User: What chemical problem does this site on the DUF4178 domain-containing protein from Veillonella pose?

Target: MKFNYGDTLRIRNELYTILGKIRYIDTHRRIWYKYKLVKHKNNAEFWISWNEKRDVYQFTKLCGKVIPSDMNVVHRSYQMAIGTRGDIDIDIGAFSRYEEYEDDKGTHILTIEKRVHTTEYSKGVYVDKKYVLLESNAEITKPILDKMDTVKKVRFIGPIIWFLANFFKNK

Starting minibinder: GKLTIPQLKTRLATLNKGMAITDKKLDAVDRKIDALEAAGGDDPKNKKKIAENQAIVAKLFPILAARFKMHVITDAELQAQQ

Backbone model:
């Protein structure tokens, strides 16, 4: 699965736009992508990535520290960012230790990215690929740009304004 | 010089062993920090021990990162020769 910066996704019937993209390489020379999303309805930040082994998407959001004492280890790896685009805080070359956990039912996930001075926790769910659709309908995607013009008039400063500026710069 | 395919495979095996050893040490240190925070991260005794273990992370983490980078480079060279 591969999406582009600026794509709009319909995930479980809600709309999200890709604000950022990280290209990772891991110990097994696997290339994988992690996508930063903004939810249209409330501007909340989410993340999506493809889990090839389980044949599903991982849909997560950042959270506070969680000890995975009652969860099962799914995956552990080392990874390095080899590409970034958009609203991404991680530099190319950044190294992290990556851990992935799931509950006993296999429906909820916890991911942990450990860097030298910081550790990021994210929690979420697996989402079947049929519930993740690339939205190409101009009547749905066009209002994003129109809405951003309205936000400019009221001097709103946020990820959506930054997103549009970066989206057009990178195209 | 350019390494032979057997030399590249040997280097990858050595790097894998070194990364696994360092990773186990970092896991143990992470668990100590987690336990100290759970016992009371604001307690001065615990804060001191947390800082000592964080210094160990700062020492070991770059070693792991450097070995991983060399592993990526070495594996790329091996695949280019095959």
């Amino acid at each position: 699965m591969k999406f582009n910066y600026g794509d709009t996704l319909r995930i479980r019937n809600e709309l999200y736009t890709i604000l950022g993209k990280i290209r990772y390489i891991d110990t097994h020379r696997r290339i994988w992508y992690k996508y930063k999303l903004v939810k249209h309805k409330n501007n909340a930040e989410f993340w999506i990535s493809w889990n090839e082994k389980r044949d599903v998407y991982q849909f997560t959001k950042l959270c506070g520290k969680v000890i995975p004492s009652d969860m099962n280890v799914v995956h552990r790896s080392y990874q390095m960012a080899i590409g970034t685009r958009g609203d991404i805080d991680i530099d190319i070359g950044a190294f992290s230790r990556y851990e992935e956990y799931e509950d006993d039912k296999g429906t909820h996930i916890l991911t942990i990215e450990k860097r030298v001075h910081t550790t990021e926790y994210s929690k979420g769910v697996y989402v079947d690929k049929k519930y993740v659709l690339l939205e190409s309908n101009a009547e749905i995607t066009k209002p994003i740009l129109d809405k951003m013009d309205t936000v400019k008039k009221v001097r709103f400063i946020g990820p959506i304004i930054w997103f549009l500026a970066n989206f057009f710069k990178n195209k | 010089g350019k390494l032979t395919i057997p030399q590249l495979k040997t280097r990858l095996a050595t790097l894998n062993k070194g990364m696994a050893i360092t990773d186990k040490k970092l896991d143990a240190v992470d668990r100590k920090i987690d336990a100290l925070e759970a016992a009371g991260g604001d307690d001065p005794k615990n804060k001191k021990k947390i800082a000592e273990n964080q210094a160990i992370v700062a020492k070991l983490f770059p070693i792991l990162a450097a070995r991983f980078k060399m592993h990526v480079i070495t594996d790329a060279e091996l695949q280019a020769q095959q």

Model: The site mixes aromatic rings with arginines and lysines, largely on strands, so the binder's two helices must cover greasy surface while accommodating nearby charge. All structures and binding outcomes here come from modelling, with nothing measured.

User: Would you expect F61E to help the binder engage the target?

Model: No, it is predicted to hinder engagement. F61, on helix 2, lies against target F95, R97 and K114 through V116. Glutamate pairs with target R97 but leaves K114, and binder D23 loses its own R97 bridge. In this pose, the new pairing may merely displace an old one. The start remains the reference, the best design so far.

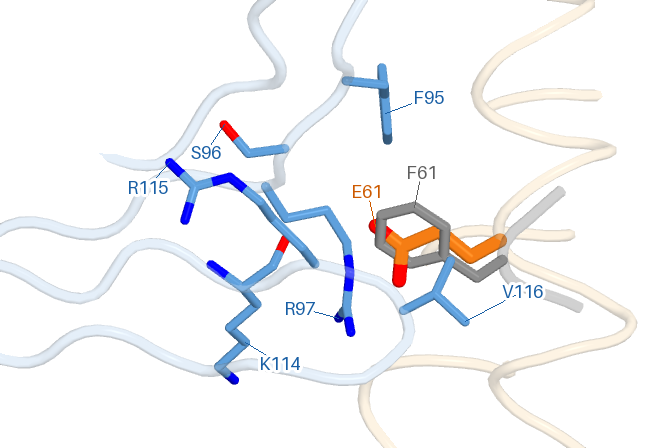
F61E near target F95, R97 and V116, with the old side chain gray, the new one orange and target residues blue. Only one of the repeated predictions is pictured each time, with dashes for its possible hydrogen bonds; some don't hold up in repeat predictions, and the text doesn't count them.

User: Does V57A reduce the binder's hold?

Model: No, the predicted hold is about the same. V57 on helix 2 only grazes target V116, so alanine probably gives up little by losing that contact. The reference stays.

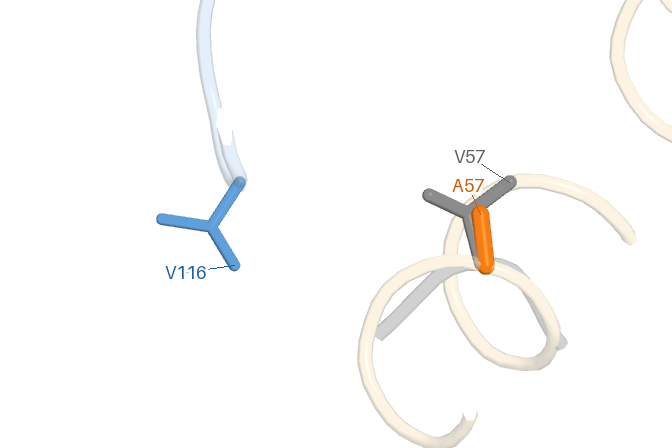
V57A beside target V116.

User: Does M19G/D23Q weaken or strengthen the association?

Model: It greatly weakens the predicted association, leaving no reliable pose. Both helix 1 residues rest on target Y78, and D23 bridges target R76 and R97. Glycine removes packing and can destabilize a helix, while glutamine removes the charge; either could contribute.

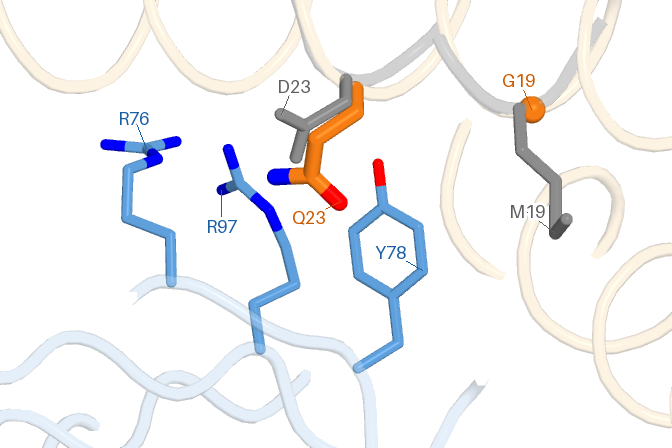
M19G/D23Q laid onto the earlier pose, near target R76, Y78 and R97.

User: After L26F, does binding go down?

Model: Yes, predicted binding falls. Like leucine, the ring on helix 1 lies against target R97, but the pose shifts, perhaps to fit its bulk. Binder M19 leaves target Y78, and binder D23 and D30 lose bridges to target R76 and R97, respectively.

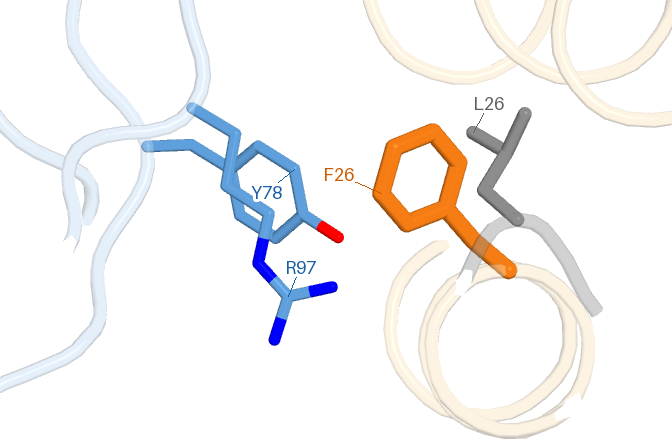
L26F beside target Y78 and R97.

User: Would you expect L26E to help?

Model: No, it should hinder predicted engagement. Glutamate gains a bridge to target R97 and a hydrogen bond to Y78, yet the pose again shifts, costing the same M19 and D23 contacts. Leucine seems to seat this helix better than either replacement, and it stays.

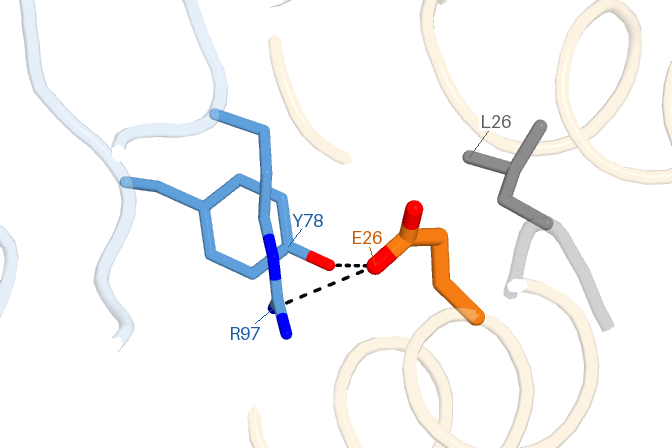
L26E beside target Y78 and R97.

User: Does A65E loosen the hold?

Model: No, the predicted hold becomes firmer, and this variant becomes the reference. Both side chains pack from helix 2 against target F95. Elsewhere, binder A76 meets target R29 while binder D75 loses its bridge to it. These contacts don't clearly explain the gain.

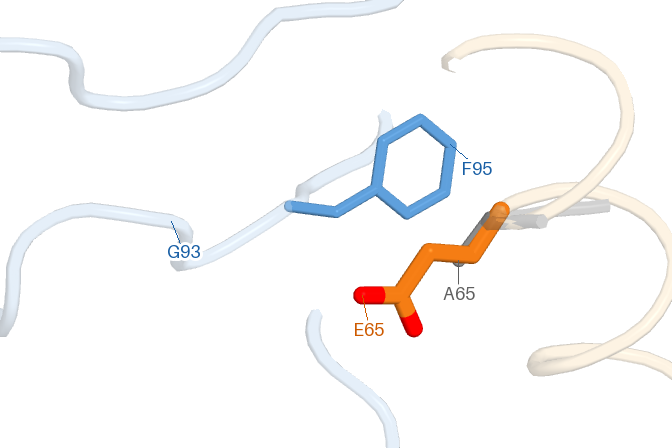
A65E near target G93 and F95.

User: Does F61M/F68E weaken or strengthen the association?

Model: It sharply weakens it in the model, which finds no convincing pose. Both helix 2 rings cover target F95, and F68 also reaches target D26, T27 and Y78 through M80. Burying an acid there could be costly, though the methionine may share the blame.

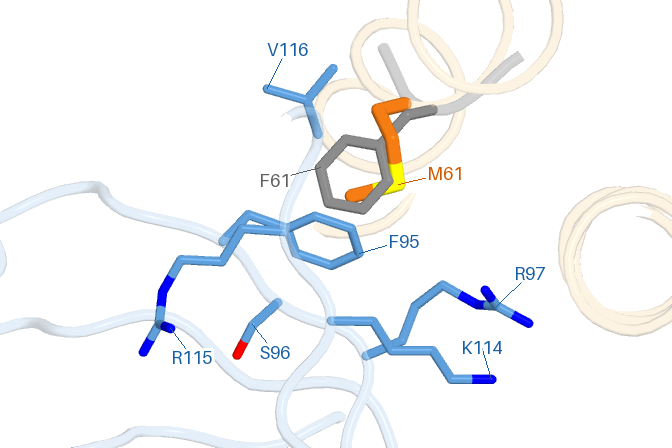
F61M, from the variant laid onto the earlier pose, near target F95, R97 and V116.

User: After E37P/A76S, does binding drop?

Model: No, predicted binding stays about level. Proline on helix 1 gives up a salt bridge to target K65, and serine on helix 2 only brushes target R29, where alanine packs. Both contacts appear peripheral, and neither edit is kept.

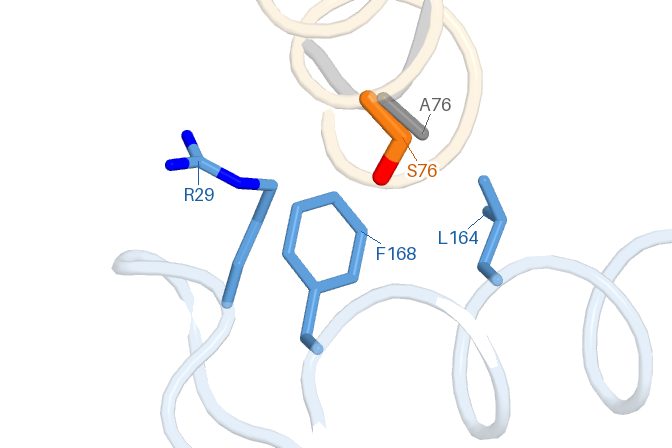
A76S near target R29, L164 and F168, with the old binder laid onto the new pose.

User: Would you expect D23K/H71W to help?

Model: Yes, it is predicted to help, and it becomes the reference. Lysine keeps packing on target Y78 but forfeits the bridges to R76 and R97. On helix 2, histidine's hydrogen bond to the target T27 backbone gives way to tryptophan packing on target I25 and R29. The pose shifts, bringing binder L26 onto Y78. Broader packing may offset the lost bridges, but neither edit is tested alone.

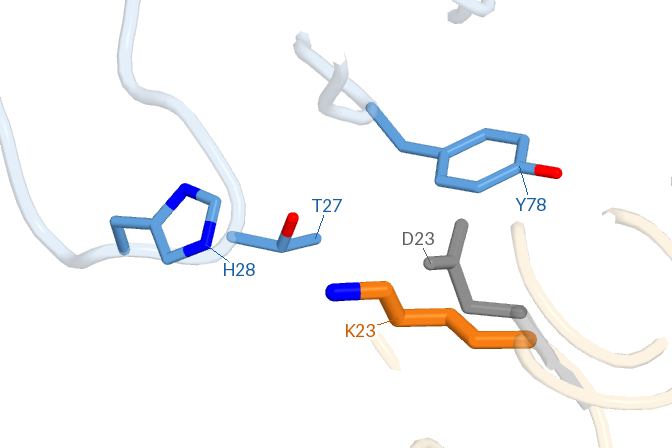
D23K near target T27, H28 and Y78, with the old binder laid onto the new pose.

User: Does A66S/F68L reduce the hold?

Model: Yes, the predicted hold is much reduced. Position 66 on helix 2 has no lasting target contact either way. Leucine touches the same target residues as F68: I25, D26, T27, M80 and F95. However, binder D27 loses its hydrogen bond to target Y78, and binder D30 and D34 lose contacts with target K114.

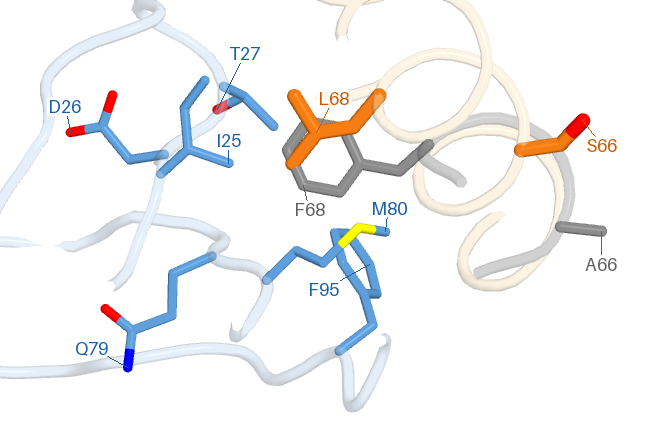
A66S/F68L, with target I25, T27, M80 and F95.

User: Does F68L alone weaken or strengthen the association?

Model: It greatly weakens the predicted association, so the serine isn't needed for that loss. Leucine again keeps the ring's neighbours. Binder N16 and M19 gain target R29 and T27, but binder D27 and D30 lose Y78 and K114. The smaller side chain may fill the patch less well in this arrangement. F68 stays.

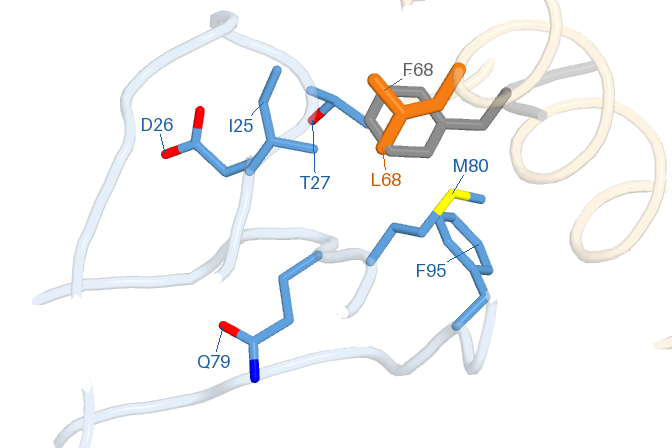
F68L among target I25, T27, M80 and F95.

User: After E37R, does binding go down?

Model: No, it is computed to stay about level, so the reference stands. The bridge to target K65 disappears, and arginine sits near the like charge of target R76. The pose shifts, and new hydrogen bonds from binder N16 and K23 to target R29 and T27 may compensate.

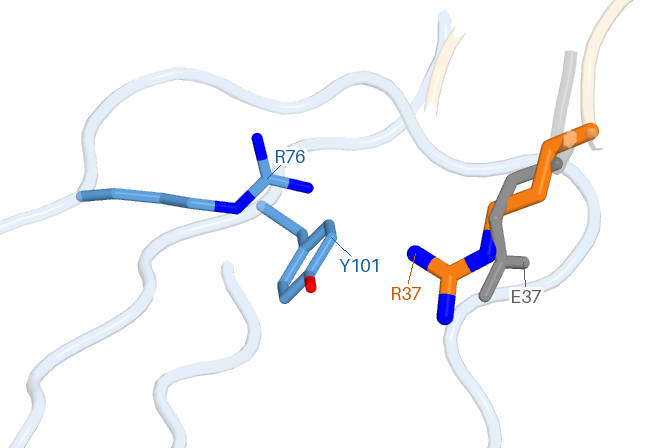
E37R near target R76 and Y101, with the old binder laid onto the new pose.

User: Would you expect Q54E to help?

Model: No, it should severely hinder modelled engagement. Q54 on helix 2 merely skims target V116, and glutamate has no stable contact. Binder D30 loses its bridge to target K114 while binder D34 gains one to target R76. The contacts don't account for so large a loss.

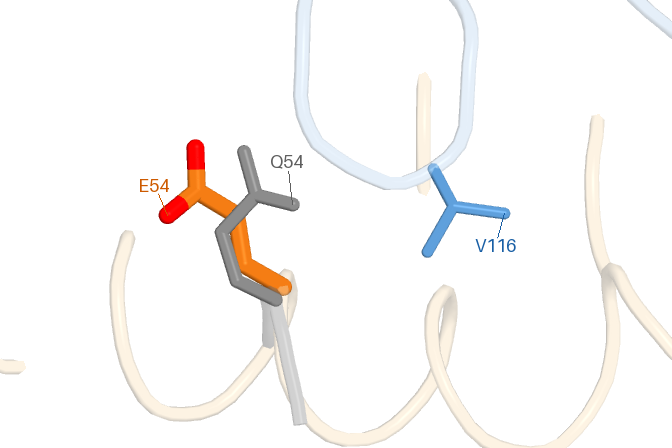
Q54E beside target V116.

User: Does F61E/F68L reduce the hold?

Model: No, the predicted hold becomes firmer, making this the reference, although each edit loses when tried alone. The pose shifts. Position 61 leaves target F95 and V116 to hydrogen-bond with Y78 and bridge R97, partners that binder D27 gives up. L68 trades target I25 for Q79, while binder N16 and M19 reach target R29 and T27. Since F68L alone fails on the same background, E61 seems to anchor an arrangement that suits leucine.

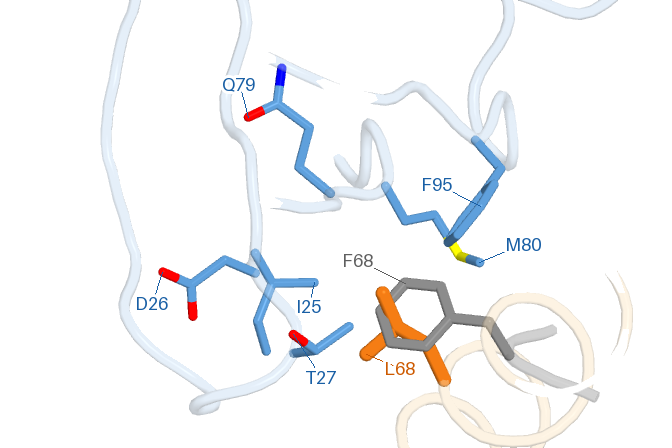
F68L, from the paired variant, among target D26, T27, Q79, M80 and F95.

User: Does M19N/L64I weaken or strengthen the association?

Model: It weakens the predicted association. Asparagine hardly reaches target T27, where methionine packs. Isoleucine on helix 2 keeps leucine's contacts with target T27, Y78 and F95, but binder L68 loses target D26 and T27. Shorter reach or altered branching could each loosen the fit.

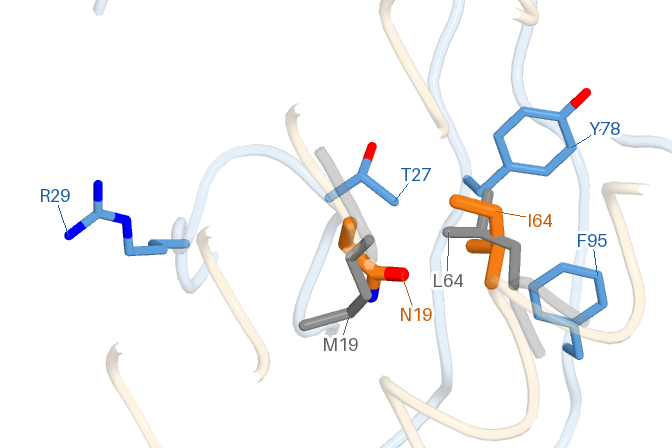
M19N/L64I near target T27, R29, Y78 and F95.

User: After E65P/V72A, does binding fall?

Model: Yes, predicted binding falls steeply, with no dependable pose. In the reference, E65 lies on target F95 and V72 on target I82. Proline may distort helix 2, and alanine offers less hydrophobic surface; their effects can't be separated.

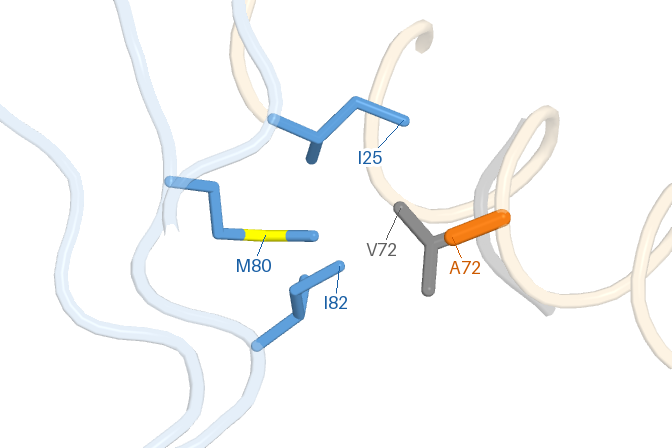
V72A near target I25, M80 and I82.

User: Would you expect M19Q/L68F to help?

Model: No, it is expected to hinder engagement. Glutamine adds hydrogen bonds to target R29 and the T27 backbone, and the restored ring regains target I25. Yet binder K23 and D30 lose contacts with target R76, suggesting that the local gains come at a cost further along helix 1.

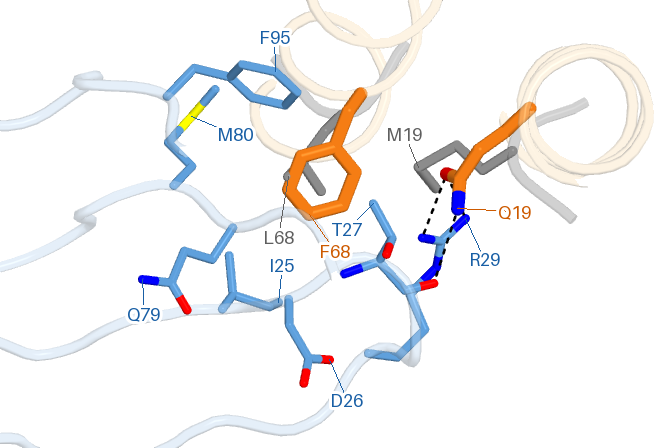
M19Q/L68F near target I25, T27, R29 and F95.

User: Does L26Y/E65Y reduce the hold?

Model: Yes, the predicted hold is greatly reduced, and no credible pose emerges. L26 rests on target Y78 and E65 on target F95. Tyrosines may crowd those rings, though neither edit is isolated.

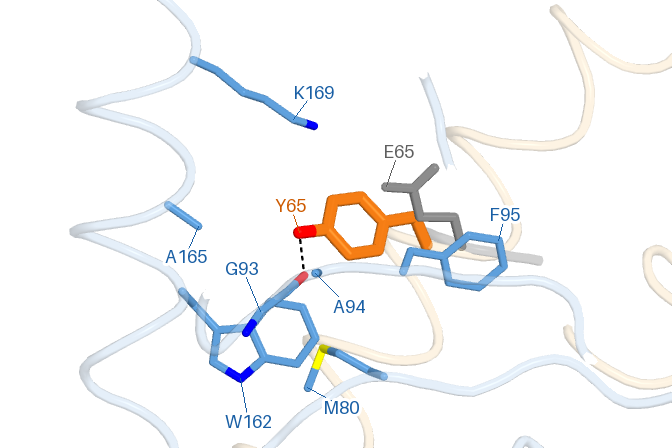
E65Y near target M80, G93 and F95.

User: Which design comes out best overall?

Model: The one carrying D23K/F61E/A65E/F68L/H71W. It has a confidently modelled interface and is predicted to bind far better than the start.

Final sequence: GKLTIPQLKTRLATLNKGMAITKKKLDAVDRKIDALEAAGGDDPKNKKKIAENQAIVAKLEPILEARLKMWVITDAELQAQQ

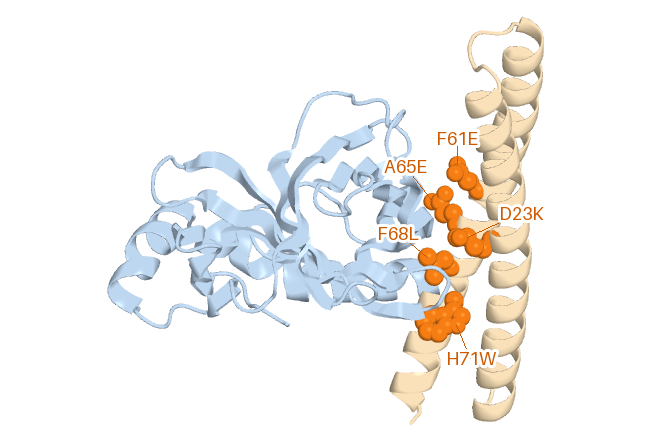
The final complex, with the target pale blue, the binder pale orange and side chains that differ from the start as orange spheres.

User: What does this target want from a binder?

Model: The predictions favor hydrophobic cover over target T27, Y78, M80 and F95, supplied by binder M19, L26, L64 and L68. Binder W71 extends it to target I25 and R29, and V72 to I82. They also favor acids facing target R76 and R97, at binder positions 30, 34 and 61, with E65 lying against F95 and K23 reaching Y78 and the R76 backbone.

Positions 61 and 68 are best chosen together: glutamate and leucine are favored as a pair in the background carrying K23, E65 and W71. Binder positions 37, 57 and 76 appear more tolerant. The predictions argue against aromatic or acidic replacements at 26 and an acid at 54. Less certainly, since these come in paired edits, they disfavor small or polar residues at 19, proline or tyrosine at 65, and charge at 68. A new salt bridge alone is a poor guide, because it can cost contacts elsewhere.